Client: This site on an S1C family serine protease mixes aromatic and aliphatic side chains with several arginines. How can a nanobody cover the greasy parts while satisfying the charges?

Target: ILDDLARGRSPHPARPWLGVFAQEMENHVVVVGISPKGPAARAEIKPGDLILAVDGKPVSDLTEFYAVMWSLGEAGVTVPLKILREGDAFEVEVRSMDRNALLKKRRLN

Starting nanobody: QVQLQESGGGLVQTGGSLRLSCKASGRTFEDLAMAWSRQAPGKQREFVASIASIGSFPYYSGSVKGRFTVSRDNAKETVYLQMNDLKPEDSAVYYCAAADDDYFLSDLDSFAYWGRGTQVTVSS

Predicted structure:
Amino acid sequence: ILDDLARGRSPHPARPWLGVFAQEMENHVVVVGISPKGPAARAEIKPGDLILAVDGKPVSDLTEFYAVMWSLGEAGVTVPLKILREGDAFEVEVRSMDRNALLKKRRLN
Amino acid sequence: QVQLQESGGGLVQTGGSLRLSCKASGRTFEDLAMAWSRQAPGKQREFVASIASIGSFPYYSGSVKGRFTVSRDNAKETVYLQMNDLKPEDSAVYYCAAADDDYFLSDLDSFAYWGRGTQVTVSS
């Protein structure tokens, strides 16, 4: 993808976007913010949540988190997450979307 | 291509404040994630703060959290860094950076476009 962008081409369908702002803290992926009205907000993910796994694959840094998420398919794909919240682990499925479509929609409105 | 121009640097006393600005051009500004970094002589460039395109969510390095505030004005195509309670160790060239997405916003390697920098010098 980077080679094609450097050559002025756009070869990829949109990558999944969840509307999650995350940070690495002590080998954990921590949700530090949520885009309002985005996929994570609709799935009731909250700041303070830890993302333990994506599609059953444990993740411990942002590189792993995004790599696994992007491997699941294009924007619109459902991303299964294992969440730890206040000591309780549970699974949630988040329907991803295309960030650029949201940006264009925001401008038109 | 995105062109970035920083301004607002200068000389200030310890405990003082400065506001840096970075004007962006060449791309739709509101689609860009924006960041500030700094580099002191003999040191590696370090992350200072960033701000997402969607929702304007900010990130801060631990060394500046609570003292610096990043913000953006999409109508003016400008990102700002308000620096309060400045210390001599904040002296550096400050660089503005931009990225085409909202991933990895605390990692300077994810920012593809860079300004030329503005000098901030904090005297004892």

Consultant: It begins by dividing the work. CDR2 covers the target's strand residues around Phe21 and reaches Trp17, CDR3 aromatics meet the helical patch around Tyr66, and aspartates from CDR1 and CDR3 pair with arginines. Numbering runs sequentially along each chain, without an antibody scheme. All structures and binding outcomes here are computed, not measured. Each mutant is compared with the template, the best design so far.

Client: What does Ile54Val do in CDR2?

Consultant: Predicted affinity is essentially unchanged, so the template stays. The shorter valine keeps target Trp17, Arg99 and Leu103 but no longer reaches Leu102, and binder Glu30 loses its backbone hydrogen bond to target Arg106. A slightly smaller hydrophobe apparently suffices.

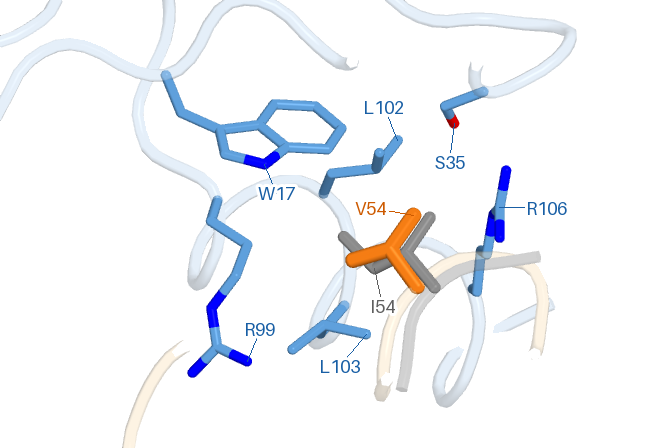
Ile54Val beside target Trp17, Arg99, Leu102 and Leu103, with the old side chain gray, the new one orange and target residues blue. Each close-up shows one of several predicted models, with close polar atoms joined by dashes; a bond that most other predictions lack is treated as absent in the text.

Client: And Asp31Thr in CDR1?

Consultant: It is predicted to be tolerated, with no gain, and is not kept. Threonine preserves the backbone hydrogen bond to target Arg99 and the contact with Leu103. The salt bridge to target Arg107 goes, as does binder Glu30's bond to Arg106, so both seem dispensable here.

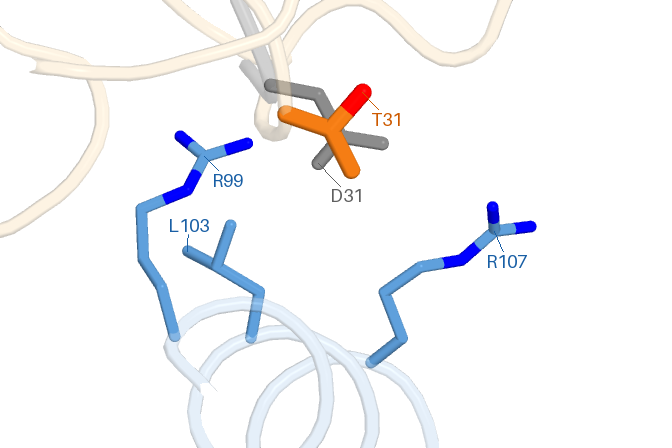
Asp31Thr with target Arg99, Leu103 and Arg107.

Client: What about Phe57Tyr/Asp101Leu?

Consultant: Predicted binding is far weaker, and the complex cannot be modelled reliably. In the template, CDR2's Phe57 lies against target Phe21, Val32 and Gly33, while CDR3's Asp101 only grazes Arg99. A hydroxyl may suit that nonpolar surface poorly, or leucine may disturb CDR3; the pair cannot tell us which.

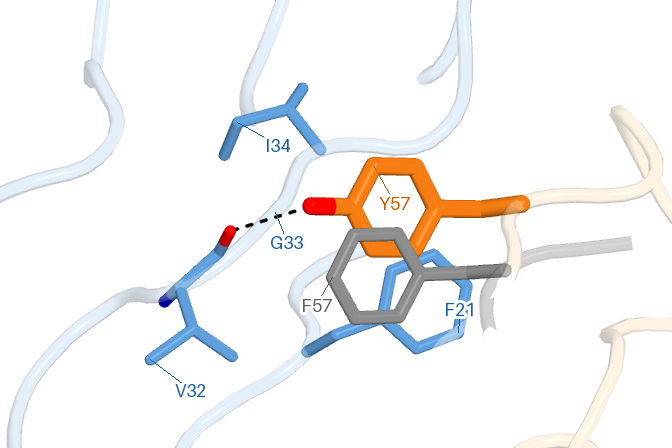
Phe57Tyr near target Phe21, Val32 and Gly33.

Client: How does Ser56Asp in CDR2 fare?

Consultant: Predicted affinity rises, and this becomes the template. Neither serine nor aspartate makes a lasting contact with the target, so contacts don't explain the gain. Extra negative charge might complement the arginine-rich site from a distance.

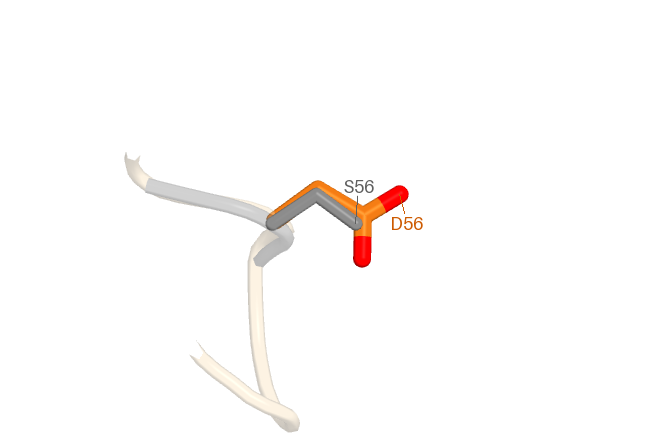
Ser56Asp, with no target residue near enough to draw.

Client: What happens with Ile54Tyr/Leu105Phe?

Consultant: This mutant is predicted to bind much more weakly, with no trustworthy placement on the target. Binder Ile54 normally nestles among target Trp17, Arg99, Leu102 and Leu103, whereas CDR3's Leu105 has no stable partner. Tyrosine could be too bulky for that niche, though both mutations add size.

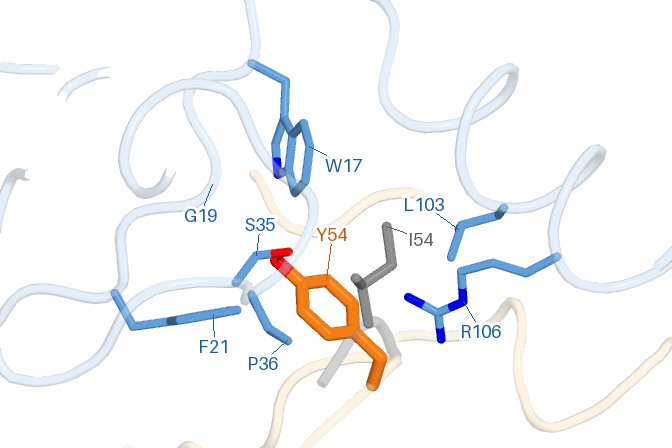
Ile54Tyr near target Trp17, Phe21, Leu103 and Arg106.

Client: And Leu32Val/Tyr59Gln, in CDR1 and CDR2?

Consultant: Predicted affinity falls sharply. Binder residue 32 only brushes target Arg99 either way. Tyr59 covers target Phe21, Gln23 and Val32 and hydrogen-bonds to the Ala22 backbone; glutamine replaces all that with a bond to Gln23. Binder Leu105 gains contact with Phe21, while Asp102 stops lying against Arg99. Losing the ring is the likelier cause, but it is not isolated.

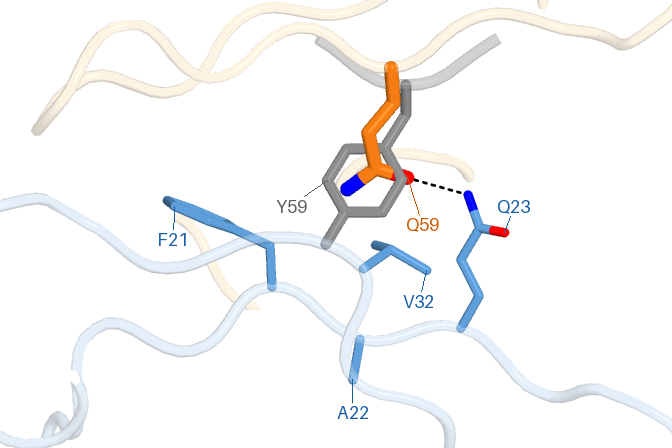
Tyr59Gln with target Phe21, Ala22, Gln23 and Val32.

Client: What of Phe104Tyr/Leu105Phe in CDR3?

Consultant: The pair is predicted to be very damaging. Binder Phe104 touches target Leu62, Thr63, Tyr66 and Trp70, but tyrosine keeps only Tyr66, perhaps because its hydroxyl is awkward to bury. Binder Phe105 and Asp102 reach target Phe21, while Tyr59 lets go of Phe21 and the Ala22 backbone, and Asp102 loses its packing against Arg99.

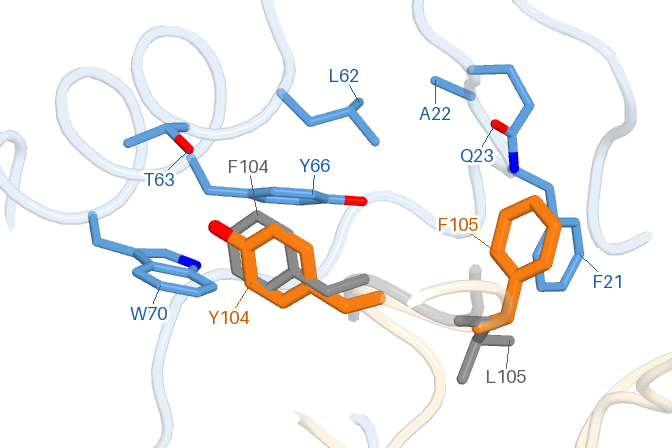
Phe104Tyr/Leu105Phe with target Phe21, Leu62, Thr63, Tyr66 and Trp70.

Client: And Leu105Phe/Phe111Tyr, also in CDR3?

Consultant: Predicted binding is stronger, and both mutations enter the template. Phe105 spreads across target Phe21, Ala22 and Gln23, while Tyr111 stays off the interface. Binder Asp31 gains a salt bridge to target Arg106, and binder Ser106 a hydrogen bond to Gln23. Tyr59 again gives up Phe21 and Ala22, and Asp102 its packing against Arg99. The new ring plausibly helps, though Tyr111 may contribute. This also shifts suspicion for the earlier Leu105Phe losses toward the tyrosines at 54 and 104.

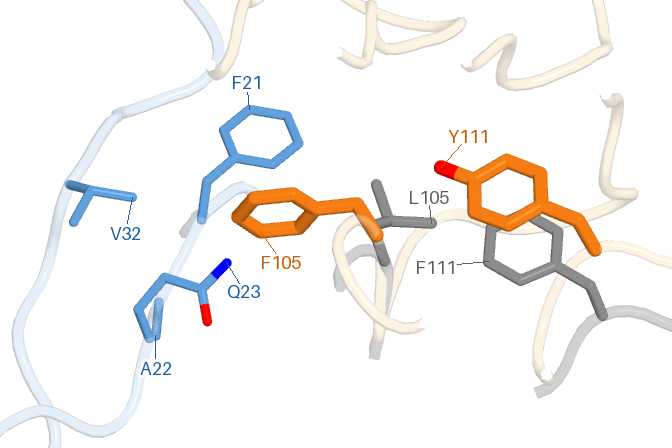
Leu105Phe/Phe111Tyr with target Phe21, Ala22, Gln23 and Val32.

Client: What does Ile54Tyr/Phe104Tyr give?

Consultant: Predicted affinity drops steeply, and no dependable binding arrangement emerges. The pair alters both the binder's contact around target Trp17 and Leu103 and its contact with Leu62, Thr63 and Tyr66. That fits a preference for nonpolar side chains at both spots, without apportioning blame.

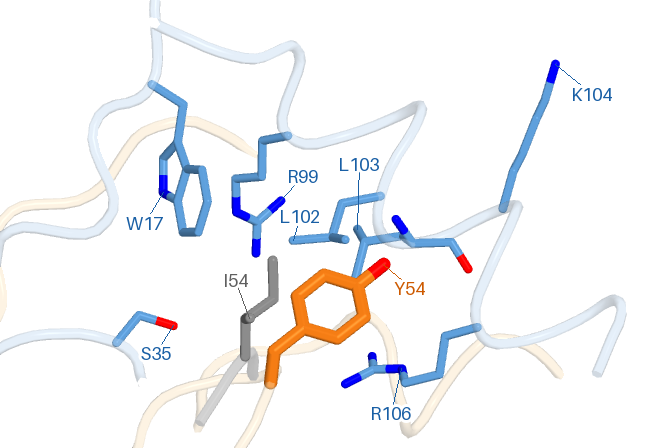
Ile54Tyr, overlaid on the earlier design's pose, near target Trp17, Arg99, Leu102 and Leu103.

Client: How about Ser53Asp/Ile54Arg in CDR2?

Consultant: It is predicted to bind far more weakly, and its position is uncertain. Binder Ser53 hydrogen-bonds to target Arg99 and, through its backbone, to Arg106. Aspartate might look complementary, but the accompanying arginine would bring positive charge into a greasy niche flanked by those same arginines. Either could be responsible.

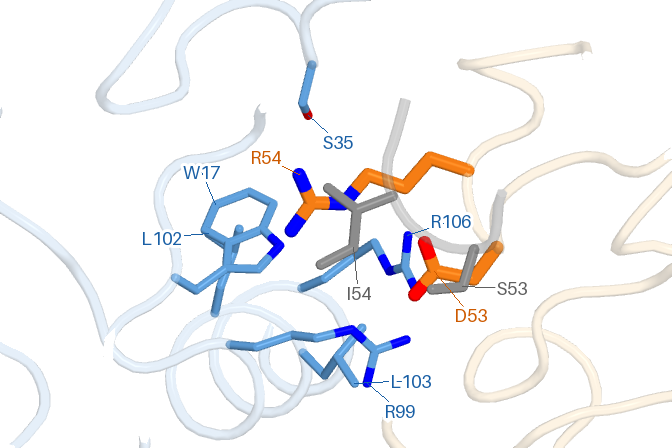
Ser53Asp/Ile54Arg, overlaid on the earlier design's pose, with target Trp17, Arg99, Leu103 and Arg106.

Client: And Ile54Ser/Tyr103Trp?

Consultant: Predicted binding is much weaker, again without a credible complex. Serine would remove most of the hydrophobic bulk at binder position 54. CDR3's Tyr103 sits against target Trp17, Tyr66 and Trp70, with a backbone hydrogen bond to Tyr66, and tryptophan may crowd that aromatic cluster. Their effects cannot be separated.

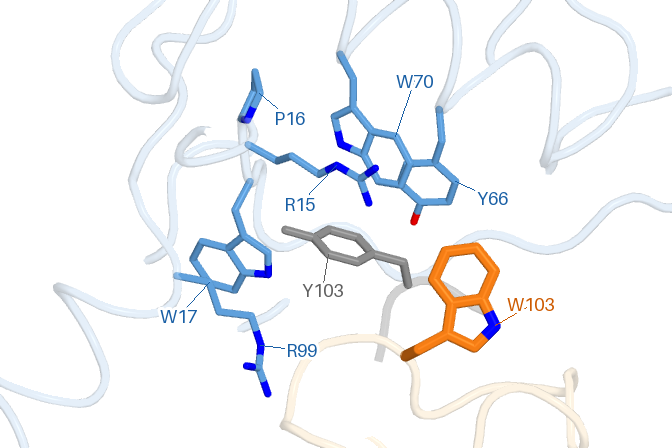
Tyr103Trp, overlaid on the earlier design's pose, among target Pro16, Trp17, Tyr66 and Trp70.

Client: What does Asp102Gly do in CDR3?

Consultant: This single mutation is predicted to be severely damaging, and leaves the binding mode unresolved. The aspartate forms a salt bridge with target Arg99. Glycine removes the charge and makes the backbone more flexible, so it probably costs both an anchor and some loop shape.

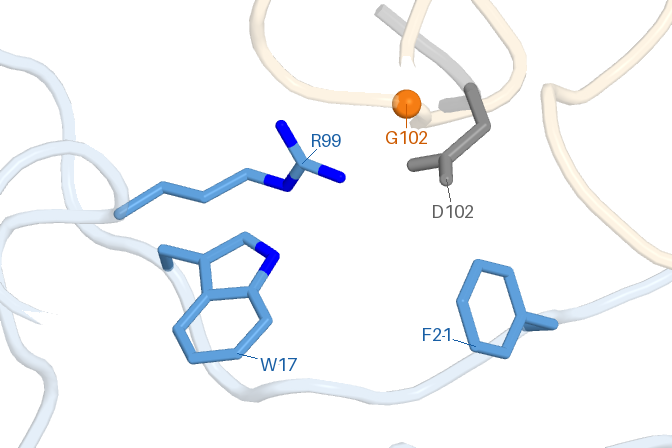
Asp102Gly near target Trp17, Phe21 and Arg99.

Client: What about Ile54Val/Ser106Lys?

Consultant: Predicted affinity falls a long way, with no reliable fit to the target. Valine alone was tolerated in the starting design, which points toward the lysine, although the template has since changed. It replaces the small CDR3 serine that bonds to target Gln23 with a long cation, beside an already positive site.

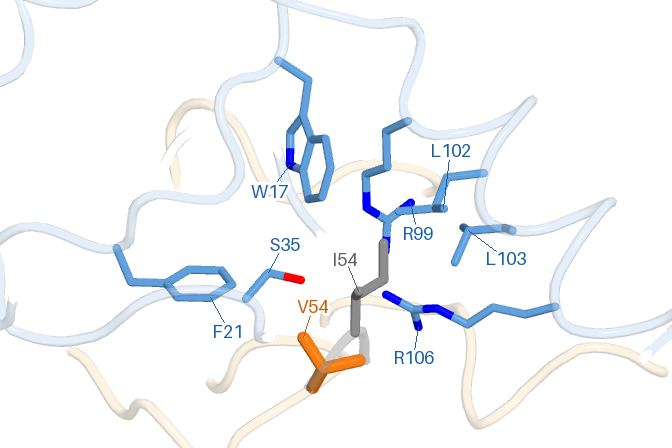
Ile54Val near target Trp17, Arg99, Leu102 and Leu103.

Client: And Ala33Leu/Asp107Asn, in CDR1 and CDR3?

Consultant: The pair is predicted to be advantageous and becomes the template. Binder Leu33 only skims target Arg99, and Asn107, like the aspartate before it, has no persistent target contact. The gains appear elsewhere: binder Asp102 hydrogen-bonds to target Trp17 and touches Phe21, and Tyr103 bonds to the Pro16 backbone. Either mutation may help settle CDR3. Since a negative charge is lost, overall charge cannot be the whole story.

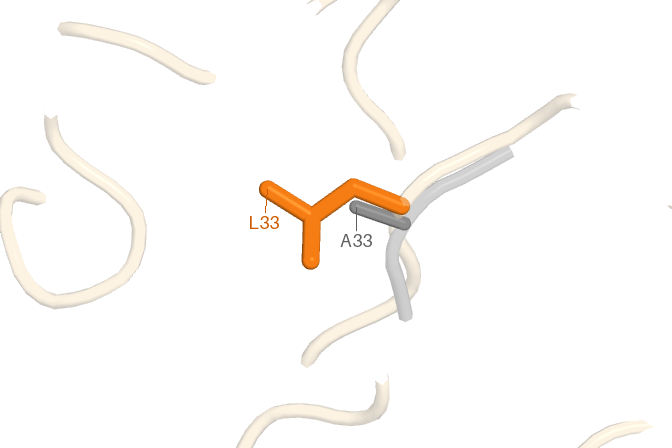
Ala33Leu, with no target residue close enough to show.

Client: How does Gly55Asp/Asp102Phe fare?

Consultant: It is predicted to bind more weakly. In CDR2, Gly55 only grazes target Pro36, whereas aspartate contacts and hydrogen-bonds to Ser35. Binder Phe102 rests against target Trp17, Phe21 and Arg99, but cannot make aspartate's hydrogen bond or salt bridge. Binder Asp31 also loses target Arg99 and Leu103, and Ala52 loses Phe21. Together with the glycine result, this suggests that position 102 needs its carboxylate, though Asp55 may share the blame.

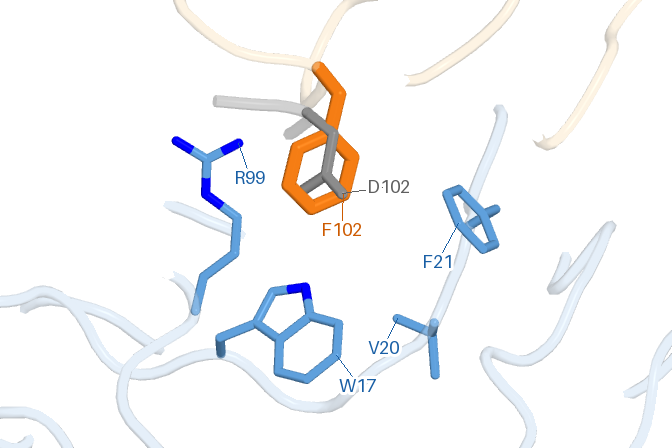
Asp102Phe with target Trp17, Phe21 and Arg99.

Client: And Glu30Asp/Tyr59Phe?

Consultant: Predicted binding is weaker. The shorter Asp30 in CDR1 retains the backbone bond to target Arg106 but no longer lies along Arg107. Binder Phe59 keeps target Val32 and trades Gln23 for Phe21. Glutamate's reach, tyrosine's hydroxyl or both may matter.

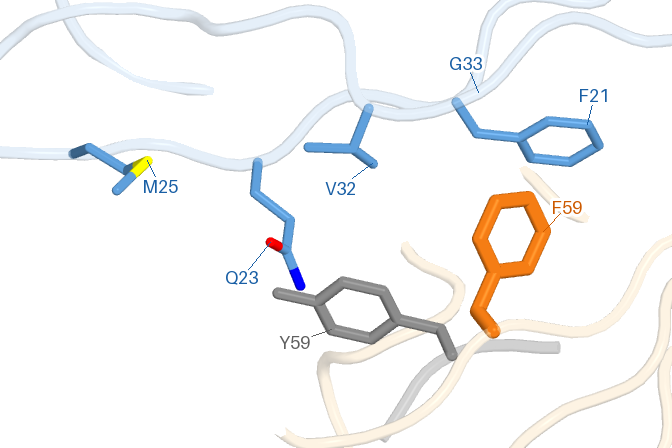
Tyr59Phe near target Phe21, Gln23 and Val32.

Client: What does Pro58Thr do in CDR2?

Consultant: Predicted affinity holds about level, so the template stands. Neither residue engages the target consistently. Neighbouring Tyr59 gains a hydrogen bond to target Gln23, without evident benefit.

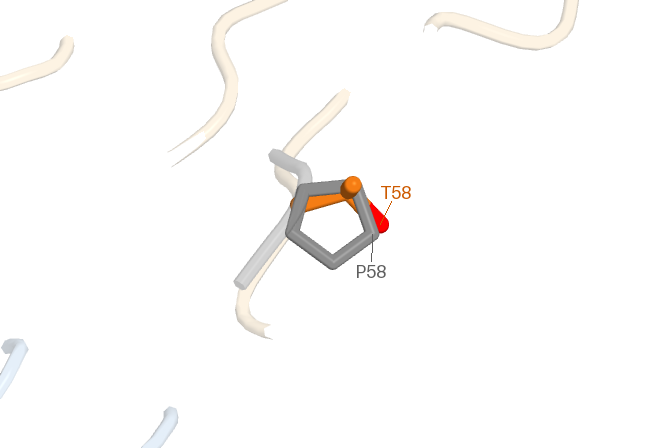
Pro58Thr, with no target residue within drawing range.

Client: Which design is best overall, and what does this target want?

Consultant: The best carries Ala33Leu/Ser56Asp/Leu105Phe/Asp107Asn/Phe111Tyr. It is predicted to bind far more tightly than the start, with a confidently modelled interface.

Final nanobody: QVQLQESGGGLVQTGGSLRLSCKASGRTFEDLLMAWSRQAPGKQREFVASIASIGDFPYYSGSVKGRFTVSRDNAKETVYLQMNDLKPEDSAVYYCAAADDDYFFSNLDSYAYWGRGTQVTVSS

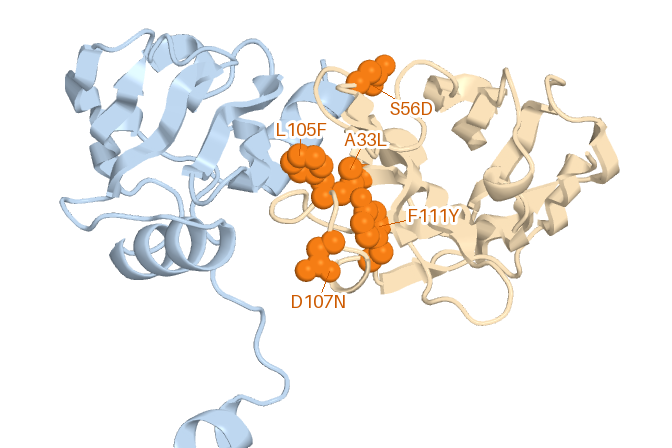
The whole final complex, with the target pale blue, the binder pale orange and side chains differing from the start as orange spheres.

Consultant: The predictions favor hydrophobic coverage with precisely placed polar groups. On the binder, Phe57, Tyr59 and Phe105 cover the target's strands around Phe21, Gln23 and Val32, while Tyr103 and Phe104 meet the patch around Tyr66. Position 54 suits a branched aliphatic residue beside target Trp17 and Leu103. Binder Asp102 supplies a carboxylate for target Arg99 and Trp17, and the small serines at 53 and 106 bond to target Arg99 and Gln23, respectively. Binder Glu30 and Asp31 meet target Arg106 and Arg107, although Asp31's charge looks optional. Positions with little or no contact also deserve attention, since they feature in every predicted gain.

The clearest thing to avoid is stripping away the binder's Asp102 side chain. Paired mutations also argue, less decisively, against bulky or polar residues at 54, added hydroxyls at 57 or 104, tryptophan at 103, losing the tyrosine at 59, and new positive charges at the interface.